# Mutations at the interface of a nanobody with NapD

The target was the bacterial periplasmic nitrate reductase chaperone NapD.

Target sequence: MIIASGHIELNTEDDMNRVLEELKRRNVEVPFYSSGKILYVVEGESERQVKIVIEKLREIEGVREVFLSYYSLDGADKGEDFEI

Starting nanobody, numbered sequentially rather than by an antibody scheme: QVQLVESGGGSAQPGGSLRLSCAVSGSSFILHYMGWFRQAPGKQRELVARIRVSRDKPNYADSVKGRFTISRDNGWNTVYLQSNSLKPEDSAVYYCNVGVIGFDSGRFYDYWGQGTQVTVSS

The predicted pose of the binder on its target:
Amino acid sequence: MIIASGHIELNTEDDMNRVLEELKRRNVEVPFYSSGKILYVVEGESERQVKIVIEKLREIEGVREVFLSYYSLDGADKGEDFEI
Amino acid sequence: QVQLVESGGGSAQPGGSLRLSCAVSGSSFILHYMGWFRQAPGKQRELVARIRVSRDKPNYADSVKGRFTISRDNGWNTVYLQSNSLKPEDSAVYYCNVGVIGFDSGRFYDYWGQGTQVTVSS
């Protein structure tokens, strides 16, 4: 299990609702948003899968920049992969 | 940032119960998950129970299903582990574990308690 998180900066605050709806359609978790910034969390089975999802976030209309702040492995799903 | 205060460990008889607590405090973060791990001498640390904040849904190790219950208060300031029907093999150091997302960057962090000993007499 790979966990990546970070934030999205919007072109303008007016883009907030459109971008939030698109993130929802893509099943991207949004723990918090405010003032043209959206926090996100992406989980996946591999680093490649997670990176593809994050790179495609830049394609959403209204997104100015996507920042990736952290990767981690969550070993809670399987005994053999419980190490972080 | 994030501080964890564990309590409730100690000794029990087989078949007894203990309730572990972990108080989570701090600012500028969003809780992502809360949980408990344990480590017995000579063994690897293992997940006991975890709860995802966004889904409010527990996950348990097979060895504790039906006997242990993870829960939390309404404000997500404290996570509990109610440990019933205790067995000698439940003896271990139990660790509180918390994953958070920072408000300013969205960065993920995890934190670990100091651990509390649970000893079940044989």
């Amino acid at each position: 299990m790979i966990i990546a998180s970070g934030h999205i900066e919007l072109n303008t605050e007016d883009d907030m609702n459109r971008v939030l709806e698109e993130l929802k359609r893509r099943n991207v978790e949004v723990p918090f948003y405010s003032s043209g910034k959206i926090l996100y969390v992406v989980e996946g089975e591999s680093e490649r899968q997670v990176k593809i999802v994050i790179e495609k976030l830049r394609e959403i209309e209204g997104v100015r920049e996507v920042f990736l702040s952290y990767y981690s492995l969550d070993g809670a799903d399987k005994g053999e992969d419980f190490e972080i | 940032q994030v501080q964890l205060v564990e309590s409730g460990g100690g000794s029990a008889q087989p078949g007894g119960s203990l309730r572990l607590s972990c108080a989570v405090s701090g600012s500028s973060f969003i809780l992502h998950y809360m949980g408990w791990f344990r480590q017995a001498p000579g063994k690897q640390r293992e997940l006991v129970a975890r709860i995802r904040v966004s889904r409010d849904k527990p996950n348990y190790a097979d060895s504790v299903k039906g006997r242990f219950t993870i829960s939390r208060d309404n404000g997500w300031n404290t996570v509990y582990l109610q440990s019933n029907s205790l067995k000698p093999e439940d003896s271990a150091v139990y660790y509180c574990n918390v994953g958070v997302i920072g408000f300013d960057s969205g960065r993920f962090y995890d934190y670990w308690g100091q651990g509390t000993q649970v000893t079940v007499s044989s």

All structures and binding changes came from a model's prediction of each variant's interface, not from measurement.

## CDR3 and the target's strands

The first round introduced H32F/R55L/G99T/G106A, which was predicted to be helpful and became the reference, the design on which further mutations were made. In CDR1, binder F32 rested against target V41, which the histidine had only grazed, and in CDR2, L55 gained a contact with target E29. In CDR3, T99 made no stable contact, while A106 kept a backbone hydrogen bond to target S5 and exchanged another, to G6, for packing against both residues. The pose shifted, bringing binder I101 onto target L39 but removing several other CDR3 hydrogen bonds. Better nonpolar packing plausibly outweighed those losses, although no single mutation could be credited.

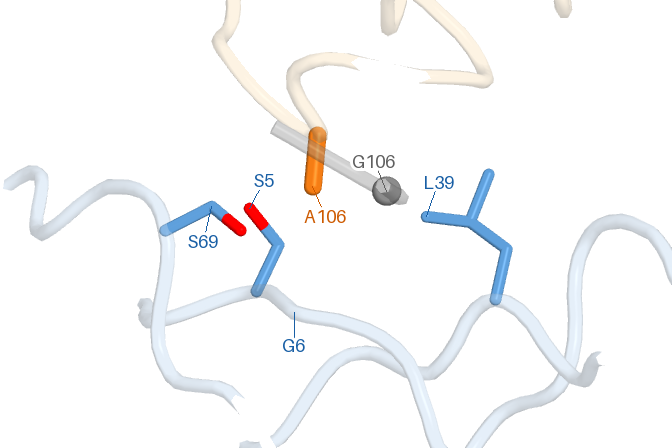
G106A beside target S5, G6, L39 and S69, with the old side chain in gray, the new one in orange and target residues in blue. The close-ups each come from a single predicted structure, whose polar contacts are dashed; the description keeps to bonds found in a majority of the models.

With F32E/F103V/A106Q, the second round made the nanobody far less likely to bind, by the model. No reliable pose emerged, leaving only the former contacts as a guide. Glutamate would have placed a charge against the hydrophobic target V41, and valine offered less surface than binder F103 had laid over target F32, K37 and L39. Glutamine may also have been too long for the space beside target S5 and G6.

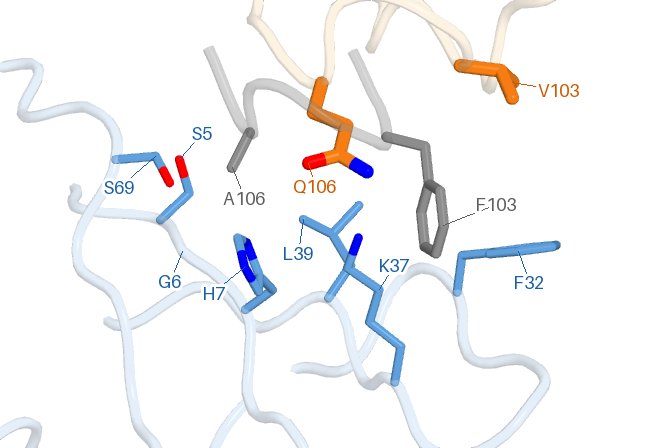
A106Q and F103V, laid onto the earlier design's pose, near target S5, G6, F32, K37 and L39.

The predicted effect of G102S/F103R/D110N in round three was positive, and all three CDR3 mutations were carried into the new reference. Binder R103 still lay against target F32 and, though no longer packing against K37 and L39, formed a backbone hydrogen bond to target H7. Binder S102 only brushed target L39, while N110 hydrogen-bonded to the backbone of target E80. The pose shifted again, setting framework F37 against target G79 and binder R50 against target A76 and D77. Removing the aspartate's negative charge may have eased the approach to this acidic stretch of NapD.

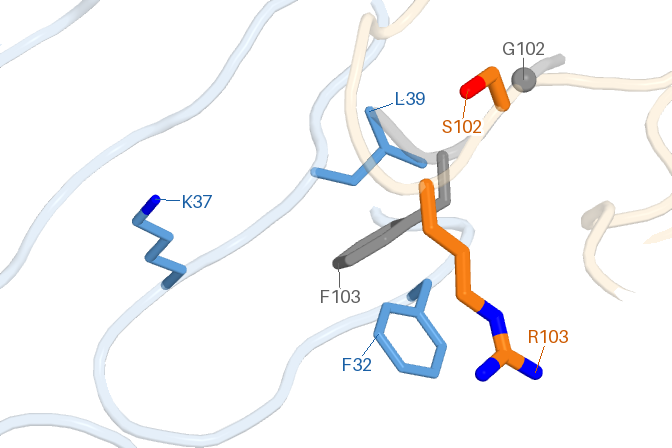
F103R and G102S with target F32, K37 and L39.

## The aromatic residues of CDR1 and CDR3

Round four, F32T/Y33F/L55T/R103G, was predicted to be very harmful and was not retained. The model could not place this variant with confidence. The threonines shortened side chains that had met target V41 and E29, and glycine removed the one lying on target F32, so a broad loss of packing was a reasonable explanation. Binder Y33, which lost its hydroxyl, had been only loosely associated with target I3 and F82.

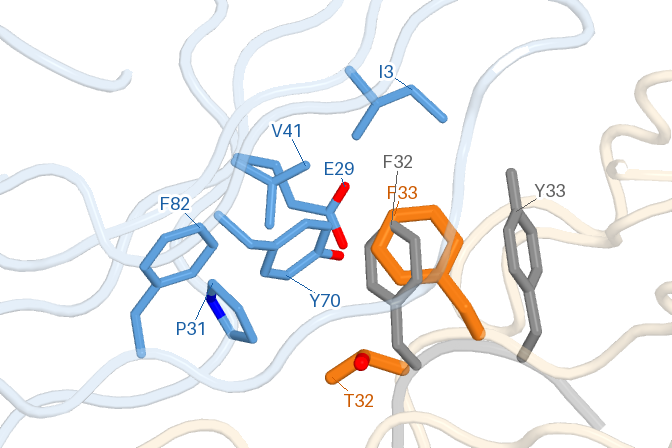
Y33F and F32T near target I3, E29, V41 and F82.

In round five, I101L/D104K/F108V/N110H had a strongly negative predicted effect. The resulting pose was uncertain, but in the reference the ring of binder F108 had spanned target I3, S5, V41, Y70 and F82, a surface that valine could hardly cover. The other mutations reshaped the side chain against target P31 and L39, reversed a charge near target H7 and replaced the amide bonded to target E80. Any of these could have contributed.

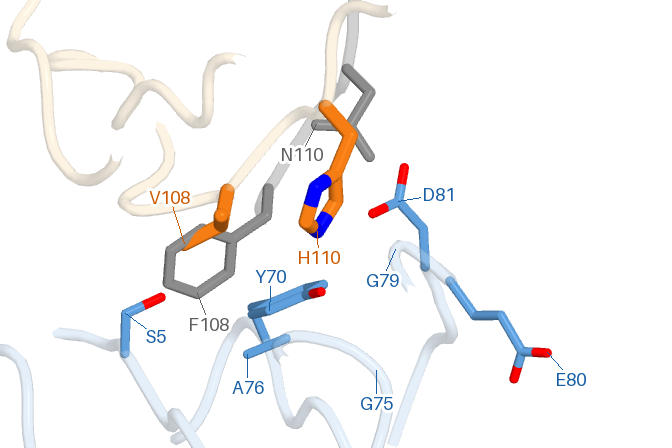
F108V and N110H with target S5, Y70, G79, E80 and D81.

The model judged I30V/R107D/F108Y, in round six, much less likely to bind. Binder V30 preserved the contacts with target P31 and F32, and D107 merely skimmed target S69. Of the phenylalanine's partners, however, Y108 retained only target S5, and binder F37 and R50 lost their hold on target A76, D77 and G79. The added hydroxyl may have fitted poorly in a largely nonpolar site, although the charge reversal next to it was another possible cause.

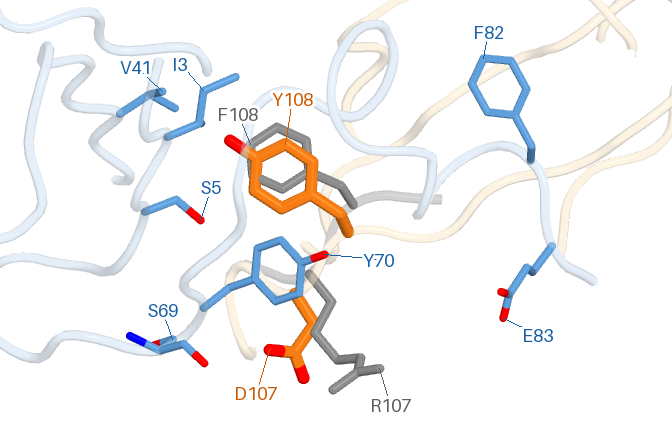
F108Y and R107D among target I3, S5, V41, S69, Y70 and F82.

## The middle of CDR3 and the other binding loops

Round seven combined I30L/S105Y/A106P and was predicted to be very harmful. No dependable complex was obtained. Binder A106 had lain close to target S5 and G6, with a backbone hydrogen bond to S5, and proline, which lacks an amide hydrogen and restricts the backbone, could have disrupted that arrangement. The tyrosine also added bulk beside target H7 and S69, while the leucine altered the branching against target P31 and F32.

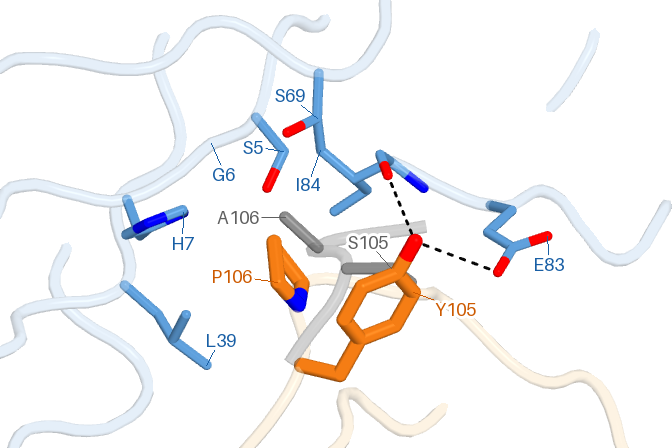
A106P and S105Y beside target S5, G6, H7 and S69.

For L55I/A106S/Y109N in round eight, the predicted effect was sharply negative. Binder S106 kept the backbone bond to target S5 but packed only against G6, and I55 lost the leucine's contact with target E29. Binder position 109 had no lasting partner before or after. Elsewhere, the backbone bond of binder R103 moved from target H7 to K37, and T99 left target F82, on which it rested in the reference. Together these changes suggested that CDR3 had settled differently.

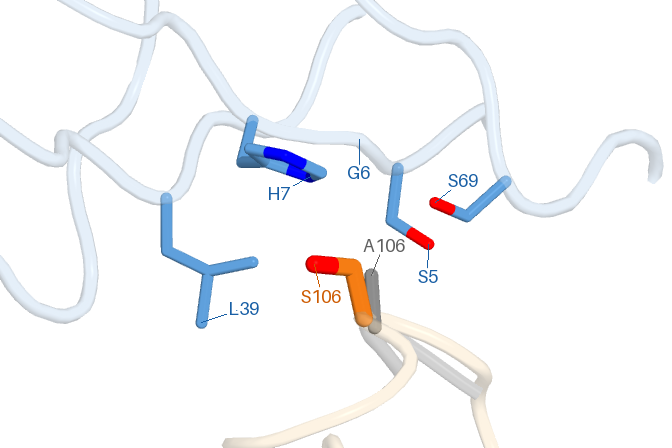
A106S with target S5, G6, H7, L39 and S69.

F32I/R52L, tested in round nine, left the nanobody far less likely to bind in the prediction. The model found no convincing placement. Binder R52 had formed salt bridges with target E29 and E43 since the starting design, and leucine could not compensate either carboxylate. This was a plausible cause, but it could not be separated from the loss of the aromatic ring against target V41.

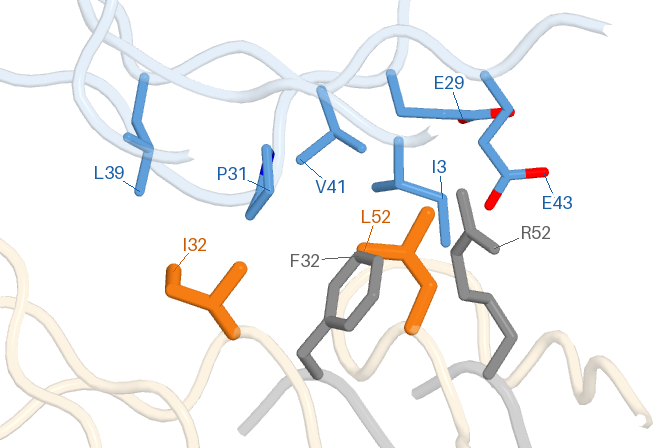
F32I and R52L near target I3, E29, V41 and E43.

Round ten brought I30F/R103Y/R107P/F108Y, with a large negative effect on predicted binding. Binder Y103 actually gained contacts, lying across target H7, F32, K37 and L39, and P107 met target Y70. However, binder Y108 kept only target Y70, F30 lost target P31, and both the A106 bond to target S5 and the T99 contact with target F82 disappeared. A richer patch at one position apparently did not offset losses across the rest of the interface.

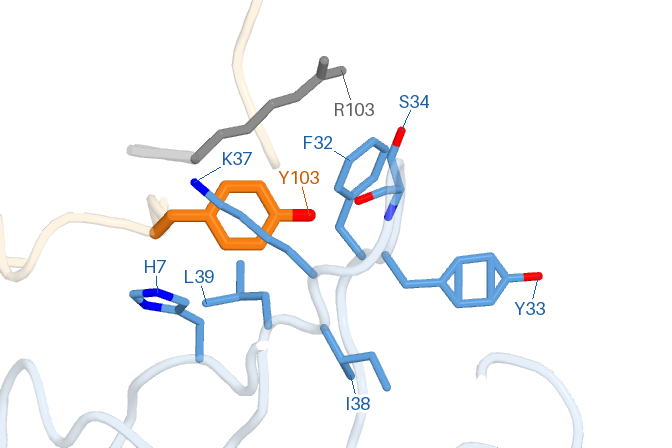
R103Y with target H7, F32, K37 and L39, the old binder laid onto the new pose.

## The flanks of CDR3 and the target's C-terminal segment

In round eleven, T99L/Y109N was predicted to be harmful, and the design from round three remained the reference. Binder L99 gave up the threonine's packing against target F82 and only just reached A76. Binder R50 lost its hydrogen bond to the backbone of target A76, although N110 gained a contact with target G79. Leucine may have been too large here, but an indirect effect of N109, which stayed clear of the target, was also possible.

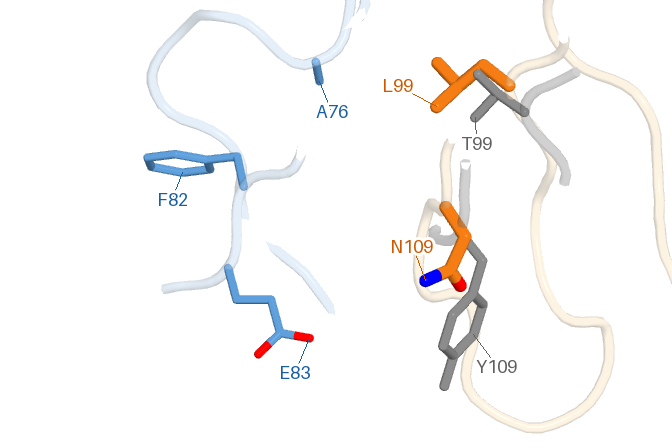
T99L and Y109N with target A76, F82 and E83.

D104S/Y109K made binding less likely in round twelve, according to the model. The mutated residues' own contacts did not explain this, since binder position 104 remained at the margin of target H7 and position 109 still had no stable partner. Binder T99 again parted from target F82, which hinted that Y109 might help to hold the loop in shape.

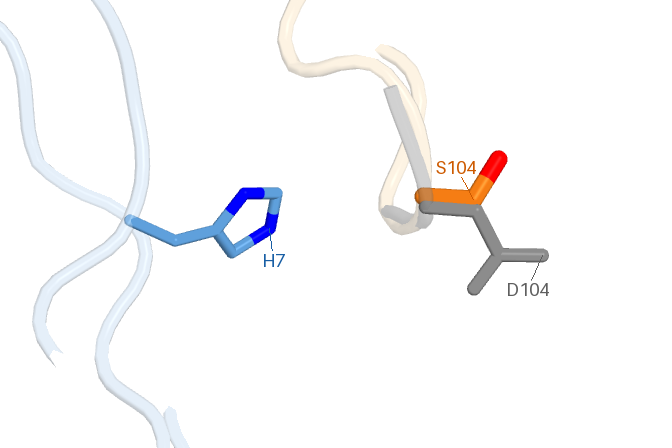
D104S beside target H7.

The thirteenth round, Y33V/R107K/Y109R, was predicted to be strongly harmful. Binder V33 lost the tyrosine's faint contacts with target I3 and F82, K107 only brushed target S69, and R109 found no partner. Binder T99 and F108 both came away from target F82, and R50 lost its bond to target A76. One or both tyrosines may therefore have supported the surface that received this segment of NapD.

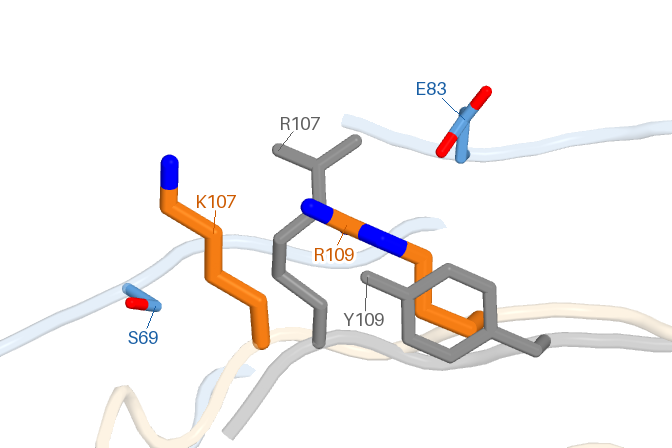
R107K and Y109R near target S69 and E83.

## CDR1 and CDR3 around target I3 and V41

Round fourteen introduced I30S/L55I/F108D, and the predicted effect was strongly negative. The variant had no trustworthy pose. Aspartate would have put a charge, which is costly to bury, where binder F108 had met target I3, V41 and F82. Serine would also have withdrawn nonpolar surface from target P31 and F32, while L55I had already been accompanied by a lost contact with target E29 in round eight.

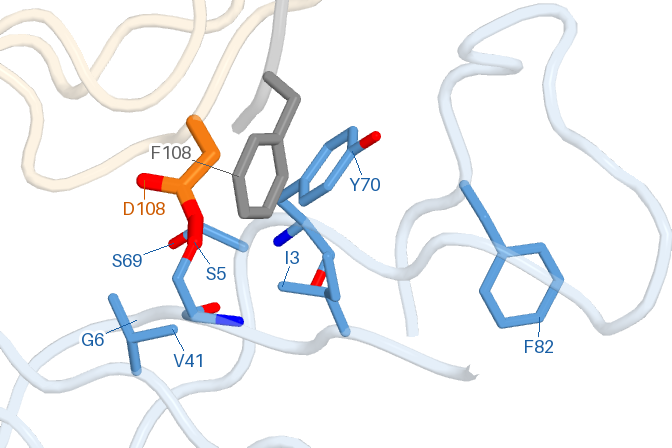
F108D among target I3, S5, V41, Y70 and F82.

By the model, F32L/Y33R/A106H/F108Y in round fifteen was much less likely to bind. Its position on NapD was unresolved. The mutations altered both binder rings that had touched target V41, added a charge near target I3 and F82, and put a bulky imidazole beside target S5 and G6. Crowding and lost packing were both credible explanations.

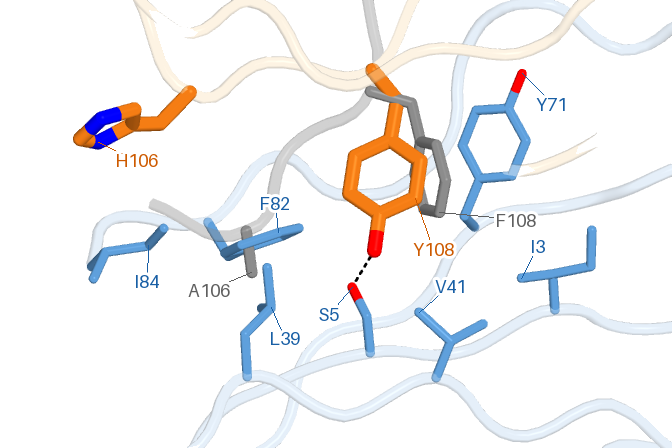
F108Y and A106H with target I3, S5, L39, V41 and F82.

In round sixteen, L31P/V100T was predicted to be helpful, and the variant became the reference. Neither binder position made a stable contact with NapD before or after mutation. The gains lay elsewhere, as framework L47 settled against target D77 and binder N110 hydrogen-bonded to target D81. Proline may have stiffened CDR1 and threonine may have adjusted CDR3, but the contacts did not establish a mechanism.

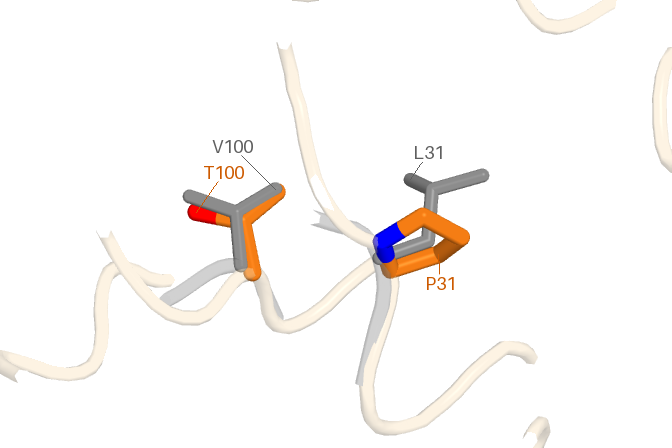
L31P and V100T, with no target residue close enough to be drawn.

Against this reference, L55R/R107M/F108R in round seventeen had a markedly negative predicted effect. Binder R55 gained a salt bridge with target E43, and M107 lay against target S69 instead of Y70. Binder R108 met target Y70 but abandoned I3, S5 and F82, while L47 lost its packing and R50 its salt bridge with target D77. The new charge pair seemed insufficient to make up for the missing ring and the loosened contacts elsewhere.

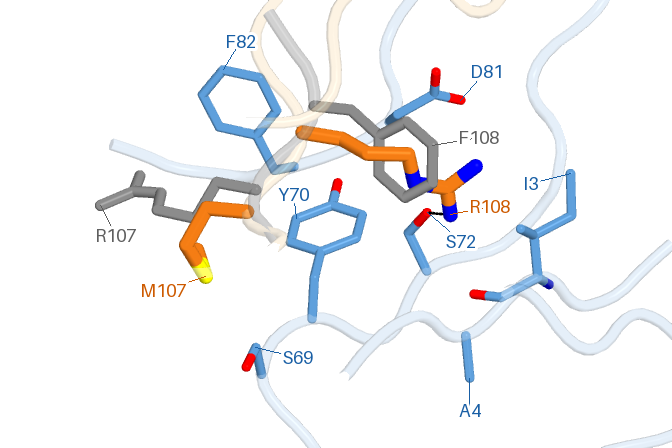
F108R and R107M near target I3, S69, Y70 and F82.

F32K/F108H followed in round eighteen and was predicted to be very harmful. The model did not settle on a complex. In the reference, both binder phenylalanines had touched target I3, with F32 also covering target V41 and F108 reaching target S5 and F82. A charged lysine and a smaller, polar histidine were probably poor substitutes on this mostly hydrophobic surface.

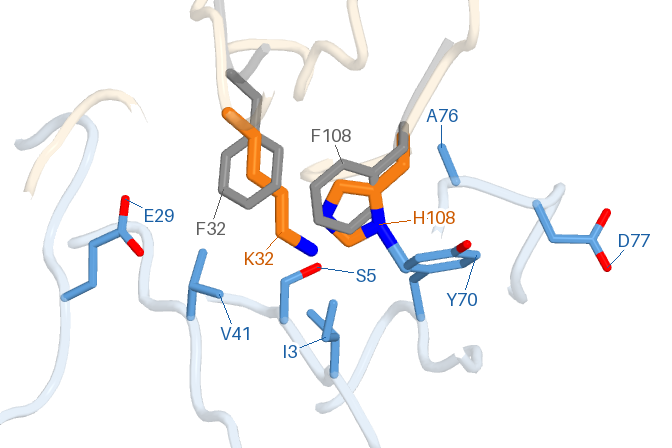
F108H and F32K with target I3, S5, V41 and Y70.

Round nineteen tested F32Y/T99S/S102D/N110Q, which the model found far less likely to bind. Binder Y32 kept target V41 and hydrogen-bonded to E43, but no longer reached I3. Binder S99 lost target F82, Q110 lost the bond to target D81, and D102 remained at the edge of target L39. The backbone bond from binder R103 to target H7 also disappeared. The new polar contacts apparently did not repay these scattered losses, and the mutations were discarded.

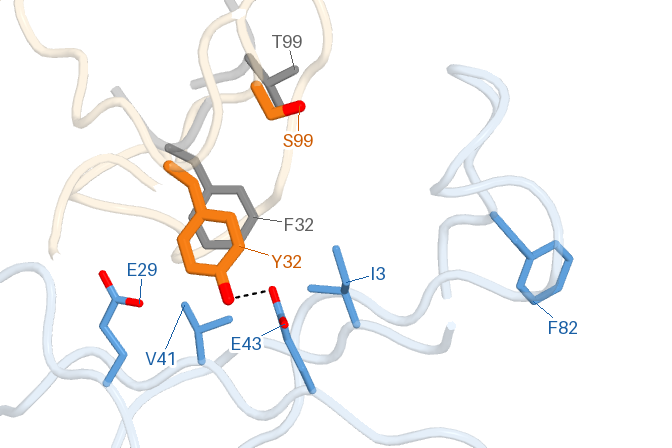
F32Y and T99S beside target I3, E29, V41, E43 and F82.

## The interface as a whole

The best design was the reference from round sixteen, which was predicted to be far more likely to bind than the starting nanobody and had a confidently modelled interface. It carried L31P/H32F/R55L/G99T/V100T/G102S/F103R/G106A/D110N.

Final sequence: QVQLVESGGGSAQPGGSLRLSCAVSGSSFIPFYMGWFRQAPGKQRELVARIRVSLDKPNYADSVKGRFTISRDNGWNTVYLQSNSLKPEDSAVYYCNVTTISRDSARFYNYWGQGTQVTVSS

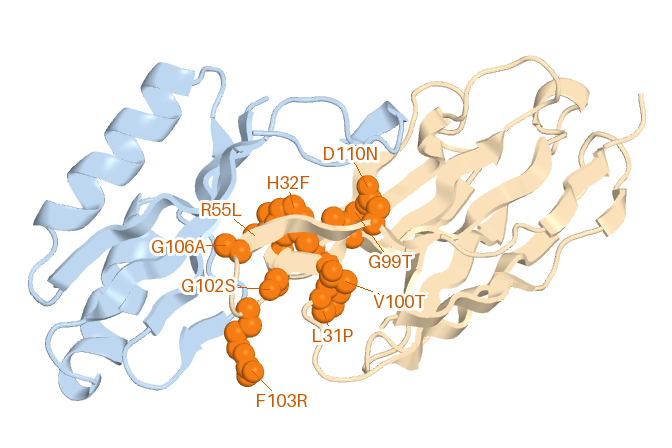
The whole final complex, with NapD in pale blue, the nanobody in pale orange and side chains that differ from the start as orange spheres.

Because mutations always came in groups, the preferences at individual positions remained inferences. On the target's strands, the predictions favored phenylalanine at binder positions 32 and 108, covering target I3, S5 and V41, and a small alanine at 106 against target S5 and G6. Around these, they favored keeping the hydrophobic binder I30 and I101 over target P31, F32 and L39, binder R103 against target F32 with its backbone bond to H7, and the positive binder R52 paired with target E29 and E43.

Along the target's acidic C-terminal segment, the predictions favored threonine at binder position 99 beside target F82 and a neutral asparagine at 110 bonded to target D81, with binder F37, R45, L47, R50 and W112 holding target A76 to G79. They disfavored every variant that replaced binder F32 or F108, even with tyrosine, enlarged A106, removed R52 or replaced Y109, despite that residue's lack of direct contact. Overall, they favored a binder that held the strands and the C-terminal segment together over one that gained a local contact at the expense of either.